# Design review of a minibinder against SdhE

The target is FAD assembly factor SdhE.

Target sequence: MDEVELKRIIWRSRRGLLELDLQLERFVNEVLPTLNEQELAVYEQILMLPDWDFLEYVNGKSVCPDPELAEMIARIAAANAGSHGETNNNAAGIAERTTEAL

Starting binder sequence: SKEIEKFFDEQLDILDENLEPDEQDFLEHMKRYKKIFLSDIKNGDYGLIRLEYLNALEAYRDFAKAFPESKKAAELAIELLTKVYNRIMYN

Co-folded model of the target and the binder:
């Protein structure tokens, strides 16, 4: 995998919606670098989804109709579930890190 | 409001004029922040805007770290987004 291409995909994974960015964080850090070319192409299609739809899919509030995308979205959700048991702490953690960087 | 959207679009135009062809991700990110901030304004959620703004600053700084040749573009994106943020919060 091209290192520059991976860096750009990591950058595109920063969506701007706070909860979505938190949901993607562990997957991007731990799983994304391990994807083969076919899996990466699927992930890039996911990044083209409307962000509010993407967030609903990751949260399990609706199901992406494309089964290949839905499978990868489940991997994204699974990676986040493994990070810790309290999802409401993620928003506070991001705000704290961002404030300290100022 | 229409005034904030117009001001945002003016900052997007400035950014676009100063990007190299391989820096279009900066423009796409700022367009995403436009949609998010306008939605938060409509919902009256200014606390969320502050958190999202700080998250955006972190993202642009991370980009500059990963792509040092684009540091000027990242600094400009930060400057322009900050102008919009201040217009939202203090006007």
């Amino acid at each position: 995998m091209d290192e520059v291409e991976l860096k750009r995909i990591i950058w595109r994974s920063r969506r701007g919606l706070l909860e979505l960015d938190l949901q993607l964080e562990r997957f991007v850090n731990e799983v994304l670098p391990t994807l083969n070319e076919q899996e990466l192409a699927v992930y890039e299609q996911i990044l083209m989804l409307p962000d509010w739809d993407f967030l609903e899919y990751v949260n399990g509030k609706s199901v992406c109709p494309d089964p290949e995308l839905a499978e990868m979205i489940a991997r994204i959700a699974a990676a986040n579930a493994g990070s810790h048991g309290e999802t409401n702490n993620n928003a506070a953690g991001i705000a704290e890190r961002t404030t300290e960087a100022l | 409001s229409k005034e904030i959207e117009k001001f945002f679009d003016e900052q997007l135009d400035i950014l676009d004029e100063n990007l190299e062809p391989d820096e279009q991700d900066f423009l796409e990110h700022m367009k995403r922040y436009k949609k998010i901030f306008l939605s938060d304004i409509k919902n009256g959620d200014y606390g969320l805007i502050r958190l999202e703004y700080l998250n955006a600053l972190e993202a642009y700084r991370d980009f500059a770290k990963a792509f040092p040749e684009s540091k000027k573009a990242a600094e400009l994106a930060i400057e322009l987004l900050t102008k919009v943020y201040n217009r939202i919060m203090y006007n």

Nothing here comes from an assay: all structures and effects on binding are computed predictions.

## Phenylalanine in place of Ala59

On this prediction, phenylalanine in place of the binder's Ala59 would make binding weaker. Alanine, in helix 3, rests against the target's Arg14, and the ring also reaches the target's Trp11. Binder residues Asp25, His29 and Tyr60 lose their packing against that tryptophan while Asp62, Ala66 and Phe67 take it up, suggesting that the bulk disturbs its seating. The starting sequence remains the working design.

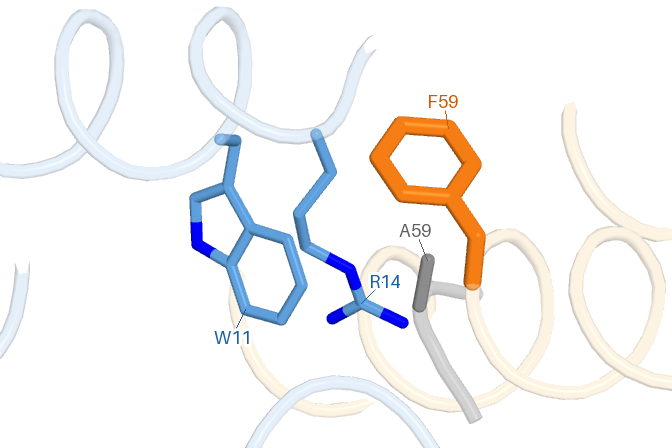
Phenylalanine (orange) in place of Ala59 (gray), with the target's Trp11 and Arg14 (blue). Dashes in these pictures mark polar contacts in a single prediction; the text counts only contacts that most of the models share.

## Tyrosine in place of Lys35

Tyrosine in place of Lys35 is expected to leave binding about as it is. The lysine, in helix 2, only grazes the target's Trp52, and the tyrosine finds no lasting partner, so lysine stays.

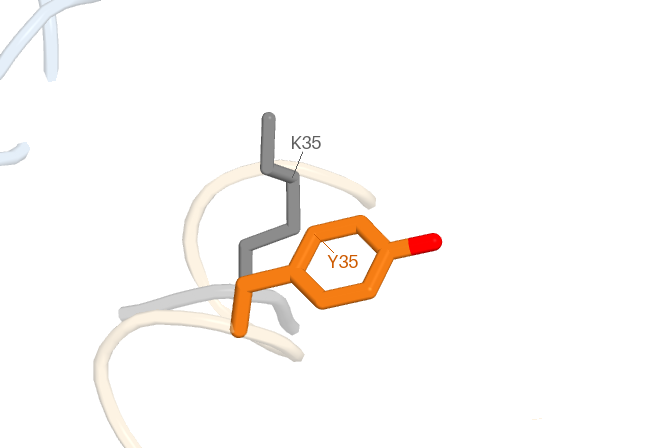
Tyrosine in place of Lys35, with no target residue near enough to draw.

## Histidine in place of Glu52

Histidine in place of Glu52 strengthens predicted binding. The glutamate, in helix 3, hardly reaches the target's Gly16, Leu17 and Leu18. Histidine lies against both leucines and hydrogen-bonds to the Leu18 backbone, so a ring with polar atoms plausibly suits this mix of hydrocarbon and exposed backbone. The binder also gains a hydrogen bond from Asn55 to the target's Gly16 backbone and a salt bridge from Glu58 to the target's Arg97. His52 joins the working design.

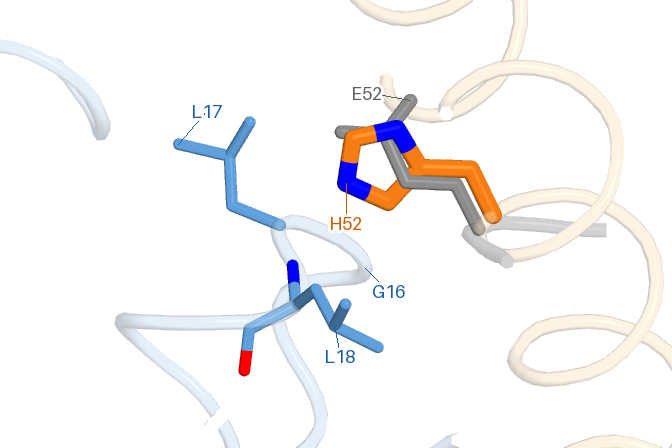
Histidine in place of Glu52, with the target's Gly16, Leu17 and Leu18.

## Methionine in place of His52

With methionine in place of His52, modelled binding is lower. Methionine gives up the leucine packing and backbone hydrogen bond, merely brushing the target's Gly16. The binder shifts, and its His29 loses hydrogen bonds to the target's Trp11 and Arg14. Hydrophobicity alone seems insufficient here, and histidine stays.

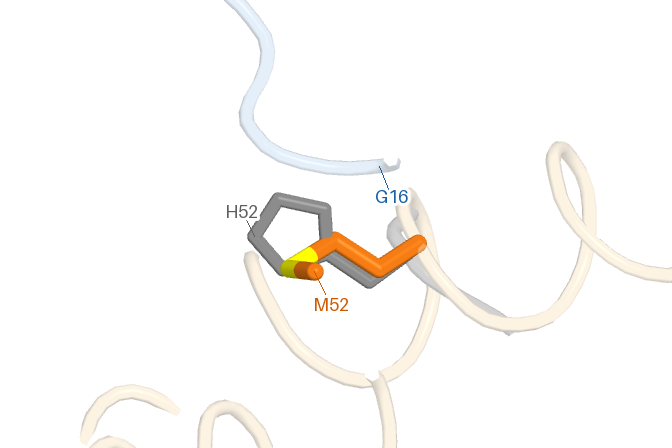
Methionine in place of His52 near the target's Gly16, with the old binder overlaid on the new pose.

## Tyrosine in place of Ile36

On this prediction, tyrosine in place of Ile36 would make binding much weaker. Isoleucine, in helix 2, fits against the target's Gly16, Leu17 and Trp52. Tyrosine trades Trp52 for the target's Arg15 and a hydrogen bond to its Asp51, while the binder's His29 loses a hydrogen bond to the target's Trp11. The long ring probably fits poorly where a compact, branched side chain sits well.

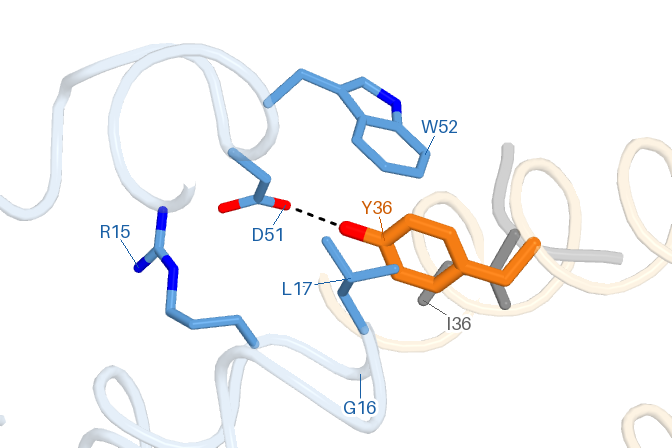
Tyrosine in place of Ile36, with the target's Arg15, Gly16, Leu17, Asp51 and Trp52.

## Arginine in place of Ser39

Arginine in place of Ser39 is expected to make little difference to binding. Either residue leans from helix 2 onto the target's Trp52, and the added charge finds no partner. Serine stays.

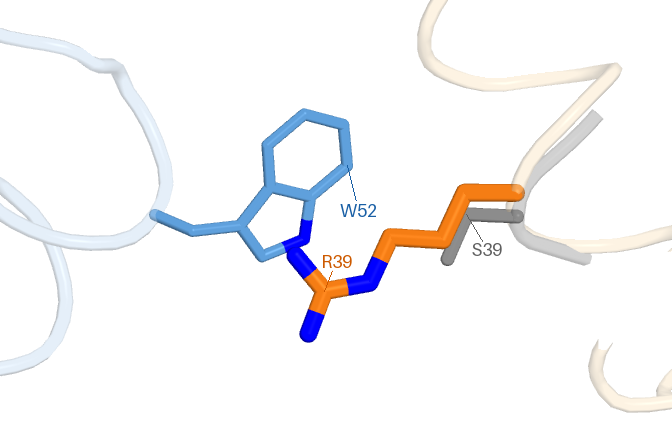
Arginine in place of Ser39, beside the target's Trp52.

## Phenylalanine in place of Leu48, tyrosine in place of Phe67

Phenylalanine in place of Leu48, together with tyrosine in place of Phe67, weakens computed binding. Position 48, in helix 3, has no consistent target contact either way. Phe67, in a loop, lies along the target's Lys7 and Arg8, whereas tyrosine keeps only Lys7. That loss may contribute, but the two changes cannot be separated.

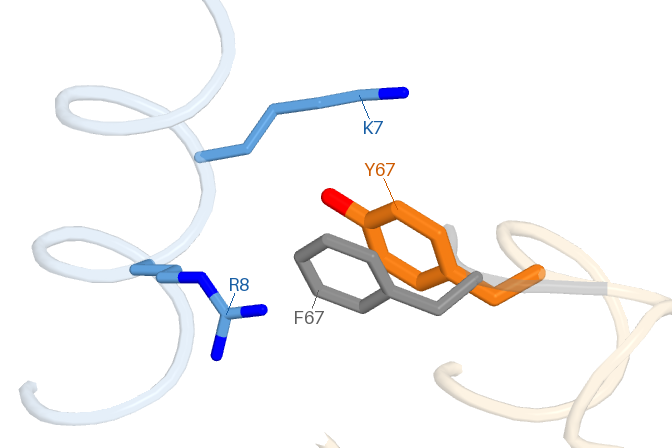
Tyrosine in place of Phe67, with the target's Lys7 and Arg8.

## Isoleucine in place of Phe67

With isoleucine in place of Phe67, predicted binding is lower. Contact with the target's Lys7 and Arg8 disappears at this position. Both have long hydrocarbon stems that a flat ring can cover, and isoleucine probably lacks the reach.

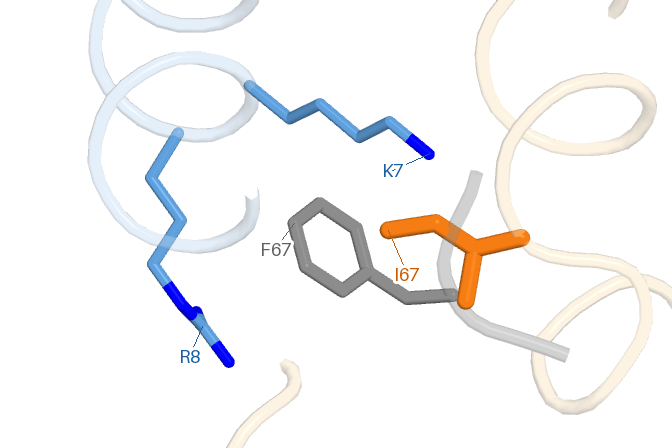
Isoleucine in place of Phe67, with the target's Lys7 and Arg8.

## Leucine in place of Arg50

On this prediction, leucine in place of Arg50 would leave binding much the same. The arginine, in helix 3, only skims the target's Leu102, so little is lost when leucine falls short of it. Arginine stays.

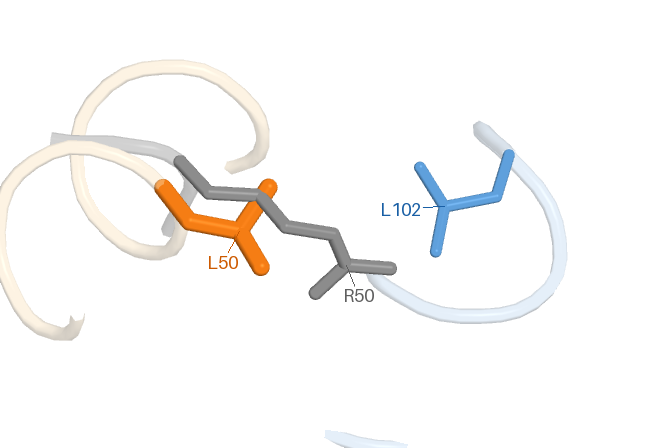
Leucine in place of Arg50, near the target's Leu102.

## Lysine in place of Asp22

Lysine in place of Asp22 is expected to leave binding roughly as it is. This loop residue hydrogen-bonds to the target's Arg8 through its own backbone, which may explain why reversing the charge is tolerated. The binder's Glu58 loses its salt bridge and Phe67 its contact with Arg8, without evident cost. Aspartate stays.

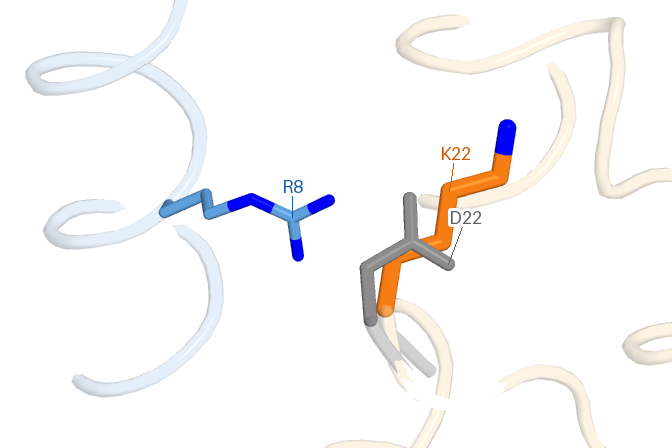
Lysine in place of Asp22, beside the target's Arg8.

## Leucine in place of Ser39, valine in place of Asn55

Leucine in place of Ser39, with valine in place of Asn55, weakens modelled binding. Leucine still meets the target's Trp52. Valine, in helix 3, still touches the target's Leu18 but cannot make the amide's hydrogen bonds to its Asp21 and Gly16 backbone. Other contacts rearrange, and the binder's His29 loses its hydrogen bonds. Losing the amide is a plausible cause, though neither change is tested alone.

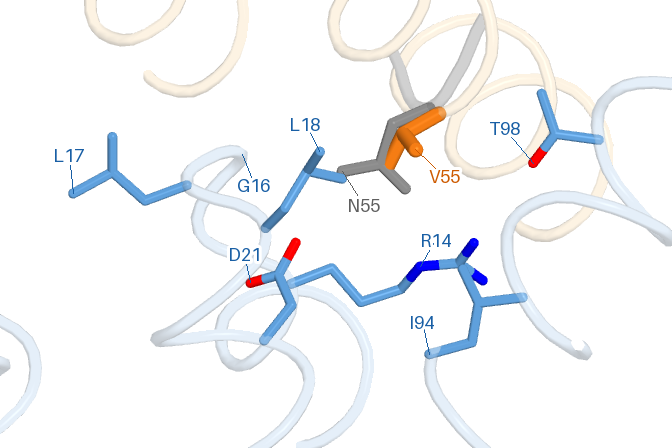
Valine in place of Asn55, with target residues including Gly16, Leu18 and Asp21.

## Methionine in place of Tyr33

With methionine in place of Tyr33, predicted binding is higher. Both reach from helix 2 to the target's Gly16, where a flexible chain may settle more easily than a rigid ring. The binder's Asp22 gains a salt bridge to the target's Arg8, yet the binder's His29 loses its hydrogen bonds, so the contacts do not fully explain the gain. Met33 joins the working design.

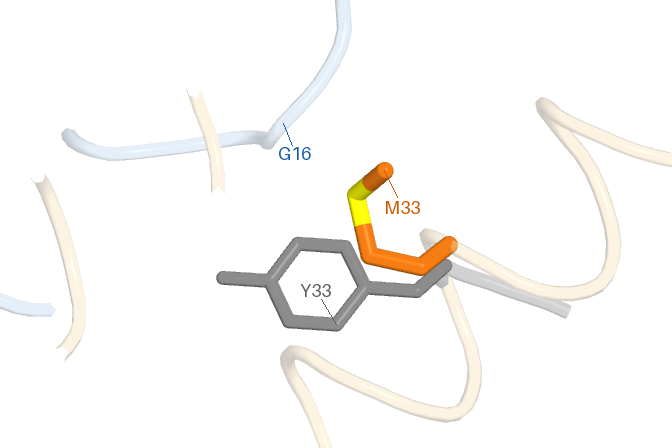
Methionine in place of Tyr33, beside the target's Gly16.

## Leucine in place of Phe26, serine in place of Glu58

On this prediction, leucine in place of Phe26 and serine in place of Glu58 would together make binding stronger. Leucine, in helix 2, settles against the target's Trp11, which phenylalanine scarcely meets. Serine, in helix 3, gives up the salt bridge to the target's Arg97. The binder's Ala59 backbone gains a hydrogen bond to Trp11, while its Asn55 loses the one to the target's Gly16. A better fit around the tryptophan may be responsible, but the credit belongs to the pair, and both enter the working design.

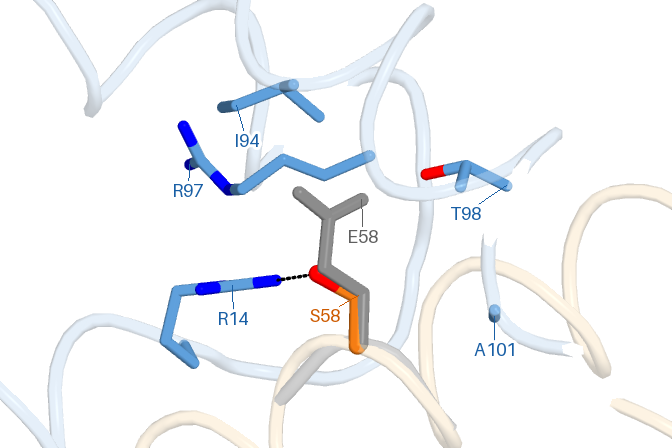
Serine in place of Glu58, with target residues including Arg14, Arg97 and Thr98.

## Tyrosine in place of Leu54

Tyrosine in place of Leu54 is expected to have little effect on binding. From helix 3, the larger ring contacts the target's Thr98 and Leu102 just as leucine does, and leucine stays.

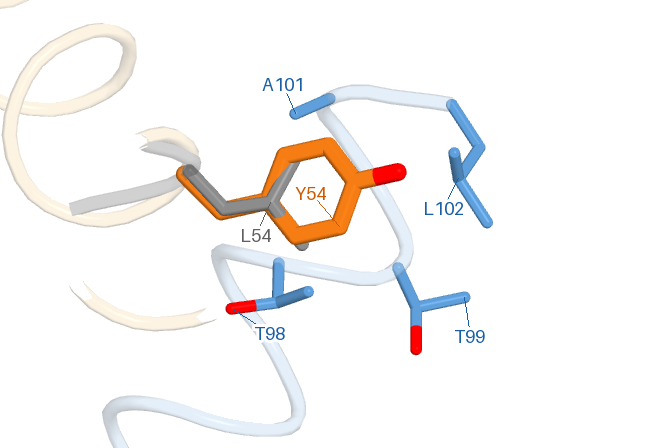
Tyrosine in place of Leu54, with target residues including Thr98 and Leu102.

## Glutamate in place of Asp25

Glutamate in place of Asp25 leaves computed binding essentially unchanged. Either acid, in helix 2, lies against the target's Trp11 and Arg12 and pairs with that arginine. Glutamate adds a salt bridge to the target's Arg8, perhaps offset by the cost of ordering a longer chain. Aspartate stays.

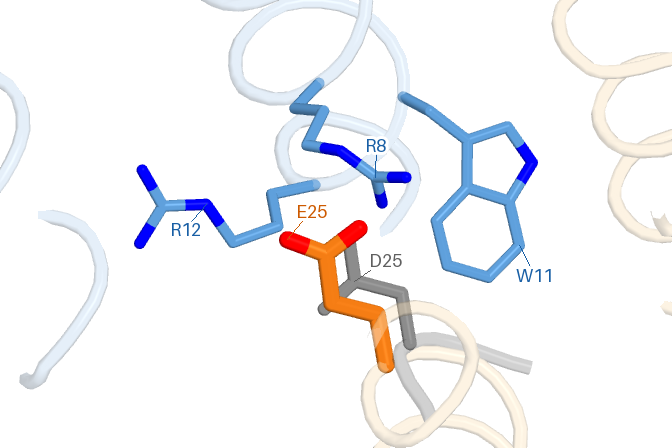
Glutamate in place of Asp25, with the target's Arg8, Trp11 and Arg12.

## Serine in place of Leu54

With serine in place of Leu54, predicted binding is steady. Packing against the target's Thr98 and Leu102 largely vanishes, while the binder's Asn55 regains its bond to the target's Gly16. That packing seems to contribute little, though leucine stays.

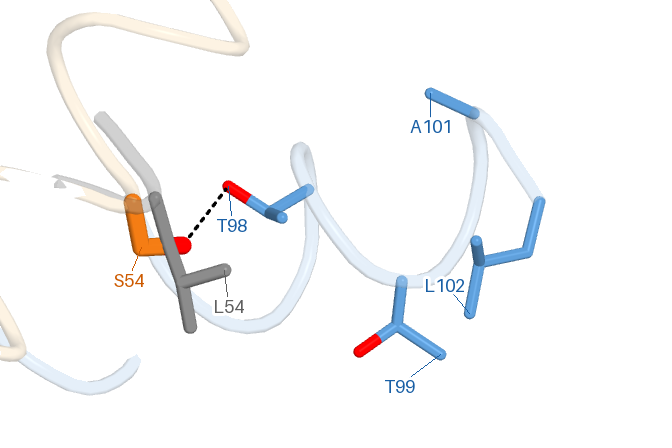
Serine in place of Leu54, with target residues including Thr98 and Leu102.

## Histidine in place of Leu51

On this prediction, histidine in place of Leu51 would hardly alter binding. This helix 3 position exchanges packing against the target's Leu18 for a hydrogen bond to its Thr98 backbone, apparently an even trade. Leucine stays.

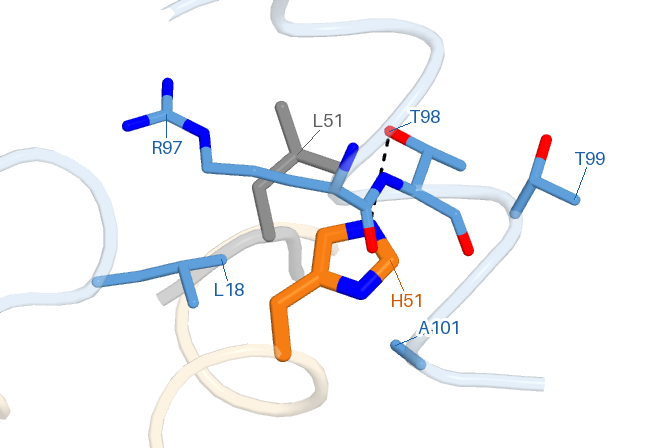
Histidine in place of Leu51, with target residues including Leu18 and Thr98.

## Histidine in place of Ser39, tyrosine in place of Leu54

Histidine in place of Ser39, with tyrosine in place of Leu54, is expected to leave binding about level. Each keeps the same target partners: Trp52 for histidine, Thr98 and Leu102 for tyrosine. Neither is carried forward.

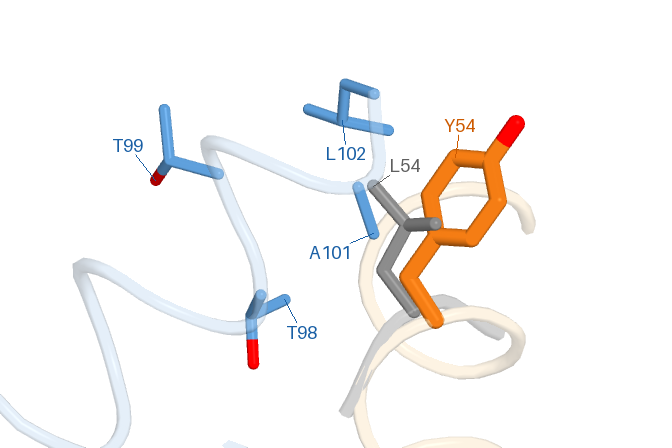
Tyrosine in place of Leu54, with the target's Thr98, Thr99, Ala101 and Leu102.

## Arginine in place of Leu26 and of Lys35

Arginine in place of both Leu26 and Lys35 greatly weakens predicted binding. In the working design, these helix 2 residues rest on the target's Trp11 and Trp52 respectively. The variant cannot be placed reliably on the target, so its contacts are unknown. A positive charge at position 26, near the target's arginines, is a reasonable suspect, but neither change is isolated.

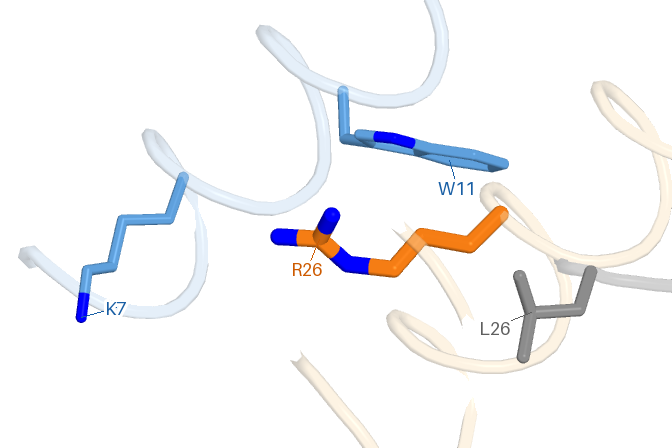
Arginine in place of Leu26, overlaid on the earlier design's pose, with the target's Lys7 and Trp11.

## The final design and what SdhE wants

The best design carries Leu26, Met33, His52 and Ser58. Its interface is confidently modelled, and it is predicted to bind far better than the start.

Final binder sequence: SKEIEKFFDEQLDILDENLEPDEQDLLEHMKRMKKIFLSDIKNGDYGLIRLHYLNALSAYRDFAKAFPESKKAAELAIELLTKVYNRIMYN

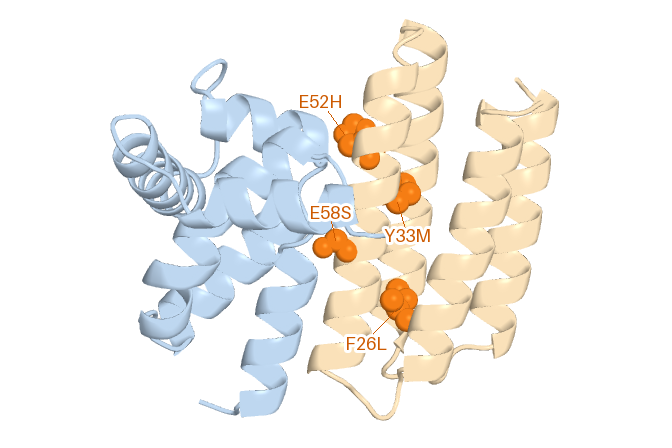
The final complex, with the target pale blue, the binder pale orange and side chains that differ from the start as orange spheres.

The predictions favor close, uncrowded packing around the target's Trp11, supplied by the binder's Asp25, Leu26, His29, Tyr60 and Phe63, with a small residue at 59. Binder acids at 22, 25 and 62 pair with the surrounding arginines, although the charge at 22 appears dispensable. Phenylalanine at 67 suits the stems of the target's Lys7 and Arg8.

Along the target's Gly16 to Leu18, they favor flexible methionine at binder position 33, compact isoleucine at 36 and histidine at 52, which both packs and hydrogen-bonds. Asparagine at 55, bonded to the target's Asp21, is probably worth keeping. Binder positions 39, 50, 51 and 54 tolerate substitution without predicted gain.

The predictions argue against large rings at 36 and 59, glutamate or methionine at 52, and isoleucine at 67. On evidence from paired changes only, they also discourage valine at 55 and arginine at 26.